# Mutating a minibinder against a HicB family antitoxin

The target is a bacterial HicB family antitoxin from a type II toxin-antitoxin system, possibly a single domain of it. The site spans several strands and a neighboring helical surface.

Target sequence: MKVLAFTAIFRKEGKEYSAFCPEFEVASCGSSIEEAQKNLTEAVHLYLESAKDLGILPDIMEEAGFEENKSVTASERYVAQITTQITGV

Starting binder, 71 residues: MKSAIIEILKAIKEYRKGEISKEEFRELLDYYFEEFEEEIEELEKTDPELARYFRRTKEFLKESGYRYLNQ

All structures and binding outcomes here are computed predictions, not measurements. Each round mutates the baseline, the best design so far. Target residues are labelled as such; all others belong to the binder.

## Round 1: R16Q and D47P

Q: The starting binder has no reliable placement, so neither Arg16 (helix 1) nor Asp47 (a loop) has assignable contacts. Assume R16Q and D47P are introduced. Is binding predicted to drop?

A: Yes, it is predicted to drop. Placement remains uncertain, leaving no contacts to explain why. The baseline stays.

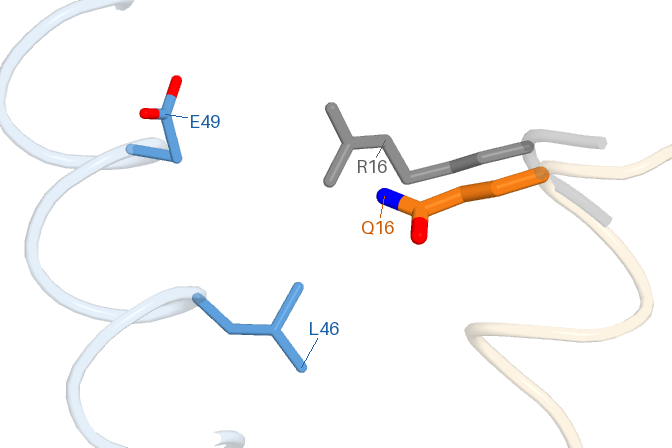
R16Q near target Leu46 and Glu49, with the old side chain gray, the new one orange and target residues blue. The close-ups each come from a single predicted structure, whose polar contacts are dashed; the discussion ignores those that don't recur across predictions.

## Round 2: K2H and L50W

Q: Lys2 (a loop) and Leu50 (helix 3) likewise lack defined contacts. Might K2H with L50W make a weaker binder?

A: Not weaker; predicted stronger, in fact, and both are kept. The binder now docks, with His2 hydrogen-bonding to target Glu16 and Trp50 lying against target Arg11, Ser18, Ala19 and Phe20. The broad indole plausibly anchors it to the strands, though this round cannot separate the mutations.

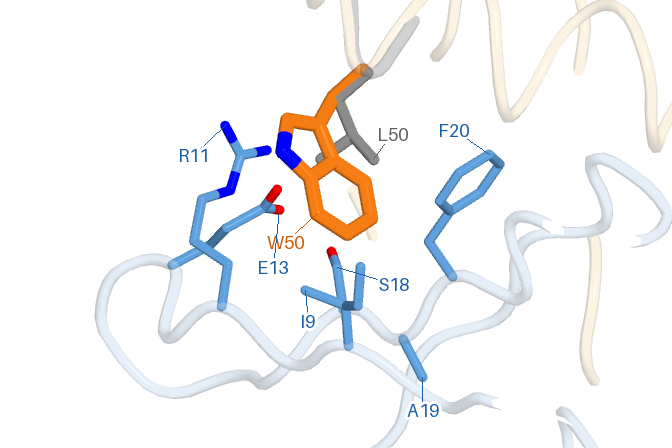
L50W near target Arg11, Ser18, Ala19 and Phe20.

## Round 3: W50R and S64L

Q: Trp50 covers that strand patch, and Ser64 (helix 3) hydrogen-bonds to target Ser50. Does W50R with S64L enhance binding?

A: No, it greatly reduces predicted binding and is discarded. The binder loses its defined placement, perhaps through the missing ring, added bulk at position 64, or both.

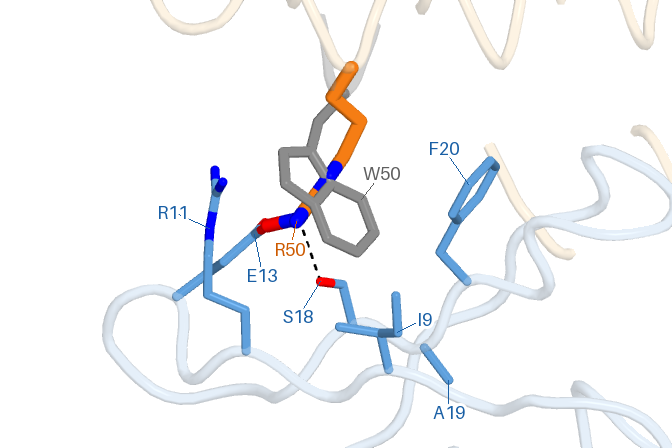
W50R near target Arg11, Ser18 and Phe20.

## Round 4: F60V

Q: Phe60 (helix 3) rests against target Val26 and Tyr47. Assume F60V is introduced. Is binding predicted to drop?

A: No, it is predicted to rise, and F60V is kept. Val60 retains target Tyr47, while Leu9 shifts from target Ala43 to target Asn39 and Glu42. A smaller side chain may let the binder settle better, even though Arg56 loses a salt bridge to target Glu25.

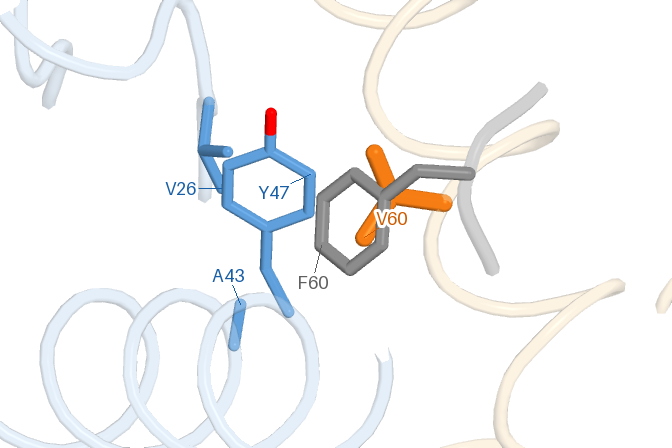
F60V near target Val26, Ala43 and Tyr47.

## Round 5: W50L

Q: Trp50 still covers target Arg11, Ser18, Ala19 and Phe20. Could you tell me whether W50L makes a weaker binder?

A: Yes, a weaker binder is predicted, so Trp50 stays. Leucine only grazes the strands, and Leu61 loses target Ala43. This lone mutation suggests the indole's broad surface matters.

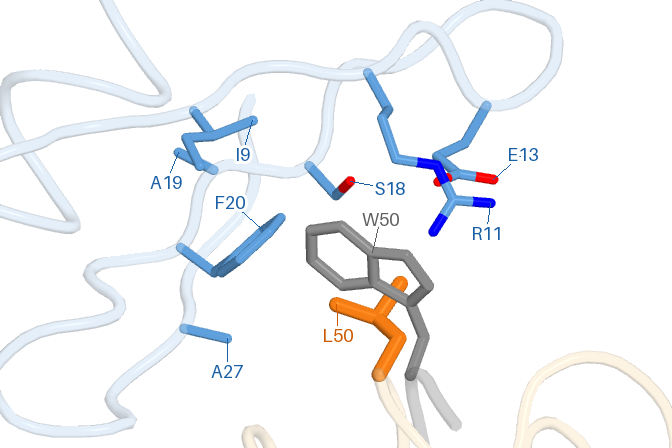
W50L near target Arg11, Ser18, Phe20 and Ala27.

## Round 6: F54M and R56Q

Q: In helix 3, Phe54 contacts target Ala27 and Ser28. Arg56 leans on target Glu25 and hydrogen-bonds to target Tyr47 and the target Phe24 backbone. Does F54M with R56Q enhance binding?

A: No, predicted binding falls sharply, and neither is kept. Docking becomes uncertain; losing either the ring or the positive charge could be responsible.

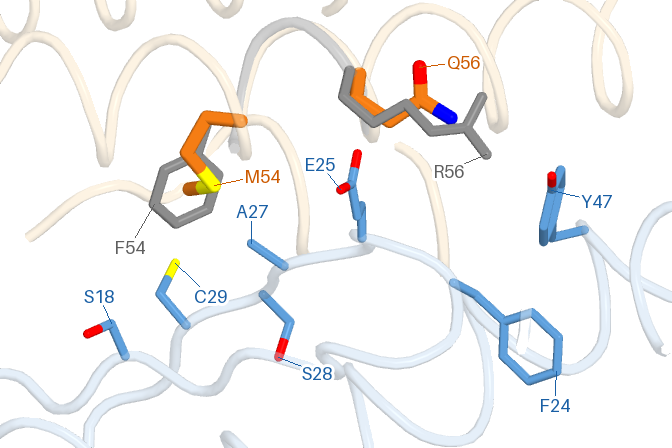
F54M and R56Q near target Phe24, Glu25, Ala27, Ser28 and Tyr47.

## Round 7: T57P and E63G

Q: In helix 3, Thr57 hydrogen-bonds to the target Ala27 backbone, and Glu63 brushes target Ser50 and Leu54. Assume T57P and E63G are introduced. Is binding predicted to drop?

A: Yes, it is predicted to drop steeply, and the baseline stays. No reliable placement remains. Proline lacks threonine's hydroxyl, and both new residues probably destabilize the helix.

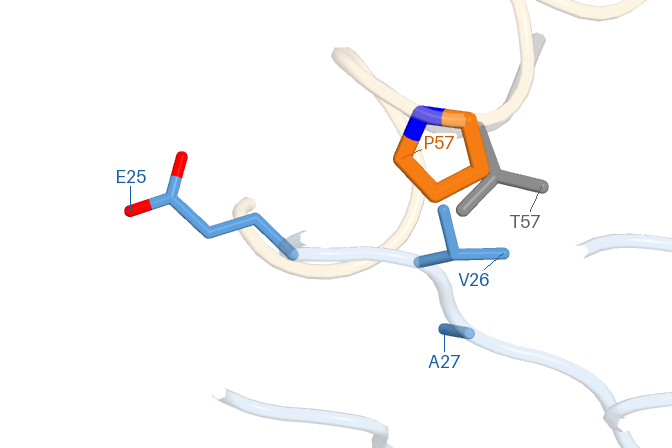
T57P, laid onto the earlier design's pose, near target Glu25, Val26 and Ala27.

## Round 8: R67Q

Q: Arg67 (helix 3) lies against target Leu54. Might R67Q make a weaker binder?

A: Yes, it is predicted weaker and is discarded. Gln67 only skims target Asp53, and Tyr68 loses its hydrogen bond to target Glu49. Arginine's longer carbon chain probably reaches the leucine better.

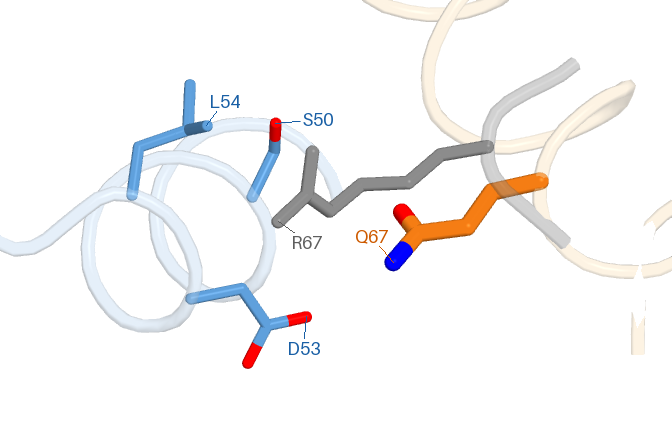
R67Q near target Ser50, Asp53 and Leu54.

## Round 9: I6G

Q: Ile6 (helix 1) lightly touches target Cys29, Glu35 and Asn39. Does I6G enhance binding?

A: Yes, it enhances predicted binding and joins the baseline. Gly6 only grazes target Asn39, but Phe54 gains target Cys29. Removing bulk may allow a closer fit that outweighs glycine's usual cost in a helix.

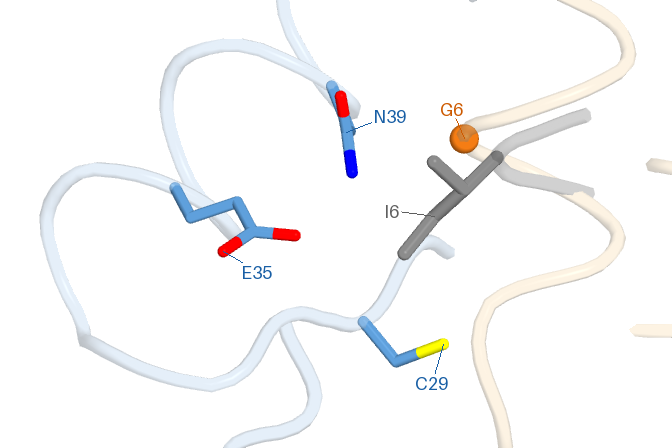
I6G near target Cys29, Glu35 and Asn39.

## Round 10: K10E and E37K

Q: Neither Lys10 (helix 1) nor Glu37 (helix 2) consistently touches the target. Assume K10E and E37K are introduced. Is binding predicted to drop?

A: Yes, a large drop is predicted, and neither is kept. The new residues make no lasting contact either, and Thr57 even gains packing against target Ala27. The contacts do not explain this result.

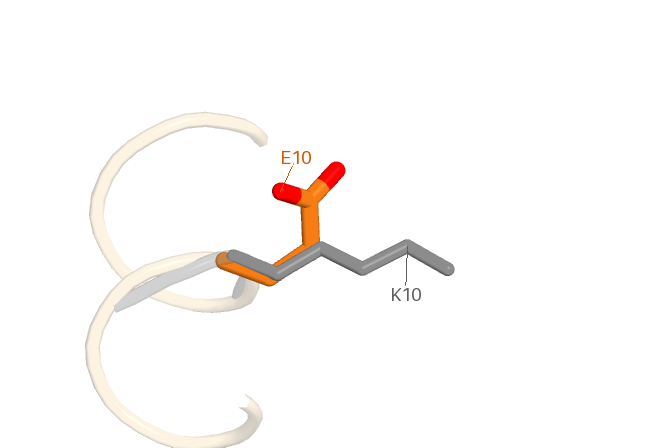
K10E, with no target residue close enough to draw.

## Round 11: H2E and W50L

Q: His2 hydrogen-bonds to target Glu16, and Trp50 covers the strand patch. Would H2E with W50L make a weaker binder?

A: Yes, predicted far weaker, so the baseline stays. Glu2 has no stable partner, and Leu50 scarcely reaches the strands. Repulsion from target Glu16 may compound the loss of tryptophan.

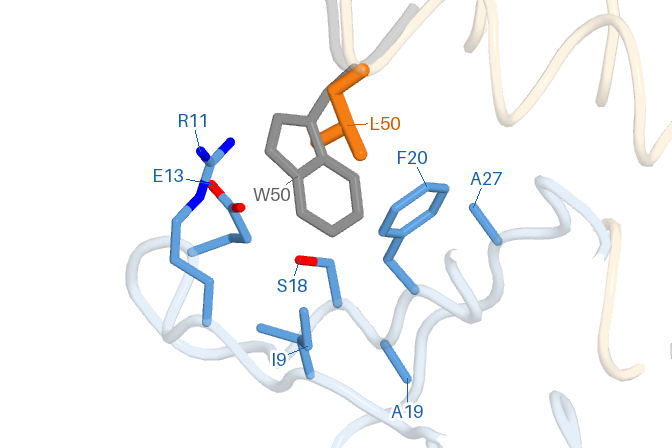
W50L near target Arg11, Glu13, Ser18 and Phe20.

## Round 12: D47F and F54Y

Q: Asp47 forms a salt bridge with target Arg11, near target Glu13. Phe54 contacts target Ala27, Ser28 and Cys29. Does D47F with F54Y enhance binding?

A: No, it greatly reduces predicted binding and is discarded. Phe47 loses the salt bridge, while Tyr54 trades target Cys29 for a hydrogen bond to the target Ser28 backbone. Either the lost charge pair or a partly buried hydroxyl could be costly.

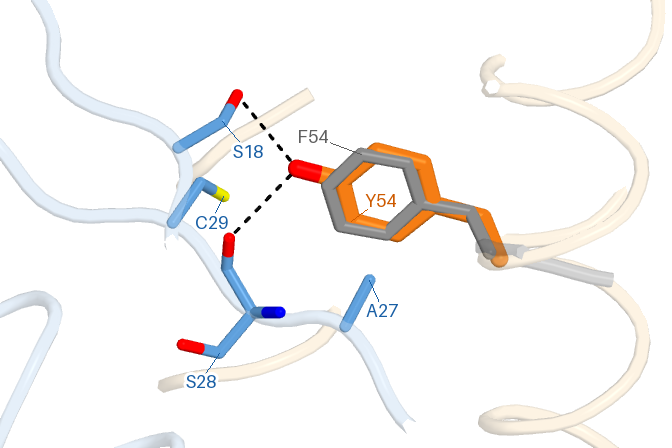
F54Y near target Ala27, Ser28 and Cys29.

## Round 13: K13Y and R67V

Q: Lys13 (helix 1) forms a salt bridge with target Glu42, near the like-charged target Lys38. Arg67 contacts target Leu54. Assume K13Y and R67V are introduced. Is binding predicted to drop?

A: Yes, it is predicted to fall sharply; neither is kept. Tyr13 lies against target Glu42 and Leu46, Val67 disengages, and Ser64 loses a hydrogen bond. The new packing apparently cannot offset the lost charge and reach.

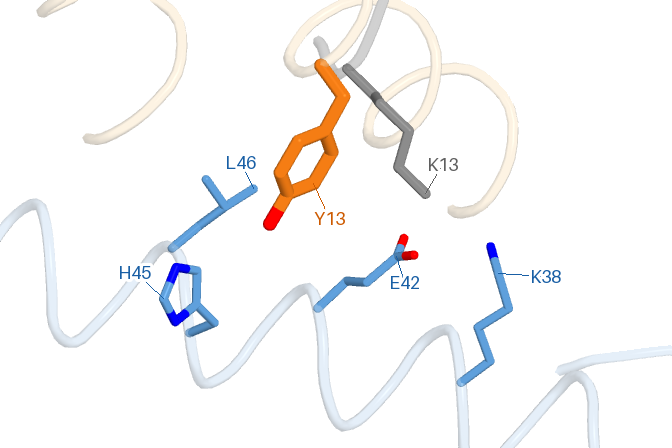
K13Y near target Lys38, Glu42 and Leu46.

## Round 14: R67Q

Q: With Gly6 now in the baseline, Arg67 still meets target Leu54. Might R67Q make this version a weaker binder?

A: Yes, it is again predicted weaker, so Arg67 stays. Gln67 merely brushes target Ser50 and Asp53, supporting the inference that length matters here.

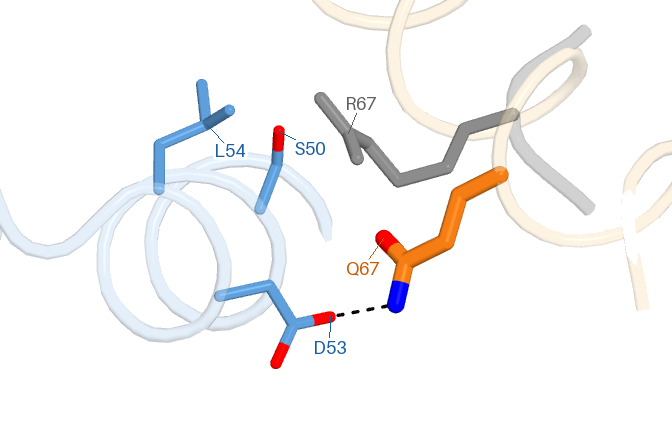
R67Q beside target Ser50, Asp53 and Leu54.

## Round 15: W50F and V60H

Q: Trp50 covers the strand patch, and Val60 meets target Tyr47. Does W50F with V60H enhance binding?

A: No, predicted binding is much reduced, and the baseline stays. Phe50 loses target Ala19, while His60 retains target Tyr47. Arg56 exchanges its hydrogen bonds to the target backbone for a salt bridge with target Glu25. Less coverage at 50 or a larger, polar residue at 60 may disturb the fit.

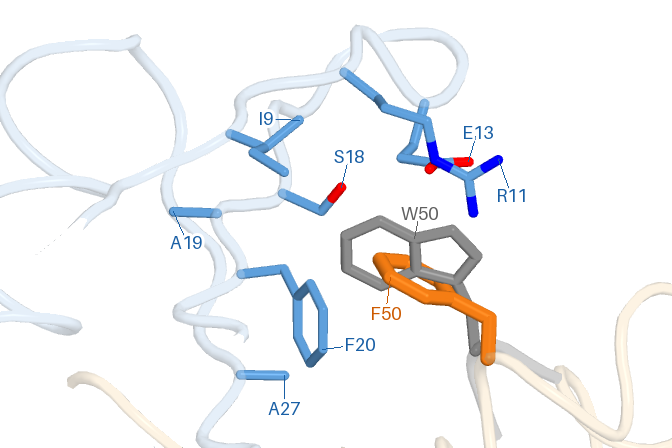
W50F near target Arg11, Ser18, Ala19 and Phe20.

## Round 16: R56I

Q: Arg56 hydrogen-bonds to target Tyr47 and the backbone of target Phe24 and Glu25. Assume R56I is introduced. Is binding predicted to drop?

A: Yes, a steep drop is predicted, and R56I is discarded. Isoleucine only grazes target Glu25. This spot probably needs a long hydrogen-bond donor.

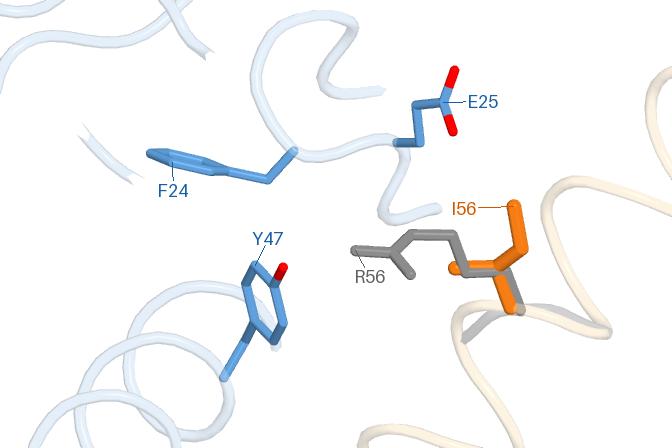
R56I near target Phe24, Glu25 and Tyr47.

## Round 17: R56K and S64A

Q: Arg56 makes those same bonds, and Ser64 hydrogen-bonds to the target Leu46 backbone. Could you tell me whether R56K with S64A makes a weaker binder?

A: Not weaker; predicted stronger, and both are kept. Lys56 preserves the bond to the target Phe24 backbone and rests against target Tyr47. Ala64 nestles against target Leu46, and Thr57 gains packing with target Ala27. Lysine plausibly fills arginine's role while alanine suits a helix facing leucine, but neither is tested alone.

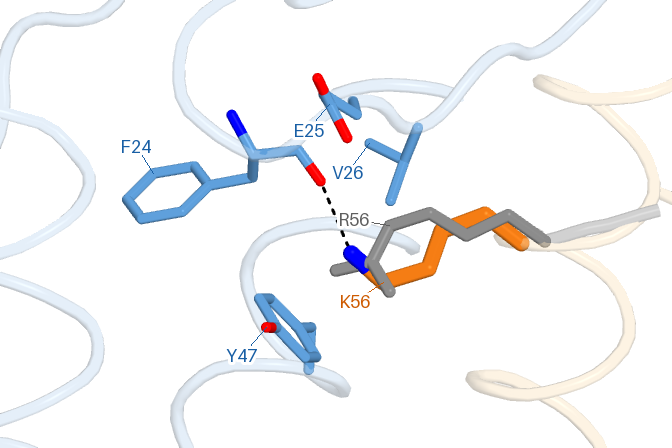
R56K near target Phe24, Glu25 and Tyr47.

## Round 18: L9M and E63D

Q: Leu9 (helix 1) contacts target Asn39 and Glu42, and Glu63 skims target Ser50 and Leu54. Does L9M with E63D enhance binding?

A: No, it greatly reduces predicted binding and is discarded. Met9 adds target Ala43 as Leu61 loses it, and Asp63 only brushes target Ser50. Methionine may displace Leu61, or aspartate may weaken helix 3.

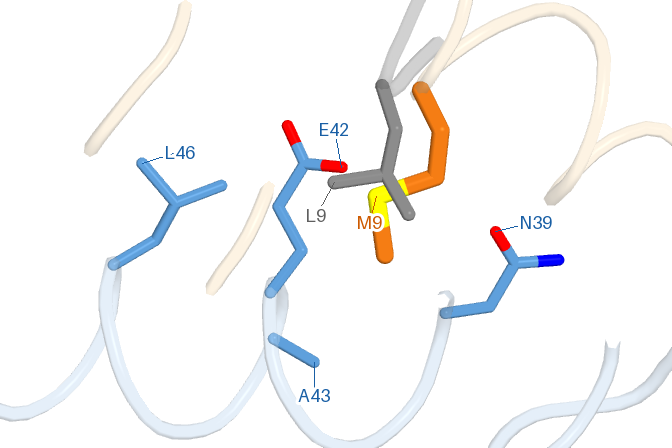
L9M near target Asn39, Glu42 and Ala43.

## What this target wants from a binder

The best design comes from round 17 and carries K2H, I6G, L50W, R56K, F60V and S64A. It has a confidently modelled interface and is predicted to bind far better than the start.

Final sequence: MHSAIGEILKAIKEYRKGEISKEEFRELLDYYFEEFEEEIEELEKTDPEWARYFRKTKEVLKEAGYRYLNQ

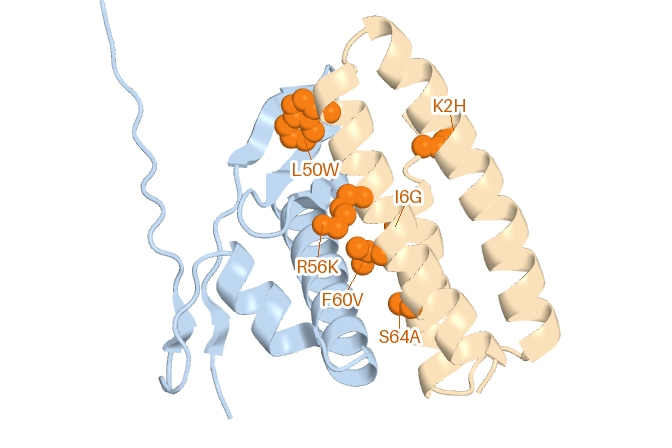
The final complex, with the target pale blue, the binder pale orange and side chains that differ from the start as orange spheres.

The predictions favor an interface carried by helix 3. Against the target's strands, they favor aromatic rings: Trp50 above all, with Tyr53 on target Phe20 and Phe54 across target Ala27 to Cys29. A long, positive donor at 56 and the Thr57 hydroxyl engage the target's backbone.

Against the target's helical surface, they favor compact nonpolar residues at 60 and 64, beside Leu61 and Tyr68, and the long reach of Arg67. Helix 1 contributes Leu9 and fares better without bulk at 6. Salt bridges join Lys13 to target Glu42, Arg16 to target Glu49 and Asp47 to target Arg11, though none is tested alone.

The predictions disfavor shrinking Trp50, shortening Arg67 and making position 56 hydrophobic. Paired mutations also argue, less directly, against helix breakers in helix 3 and against assuming that charge reversals outside the interface are harmless.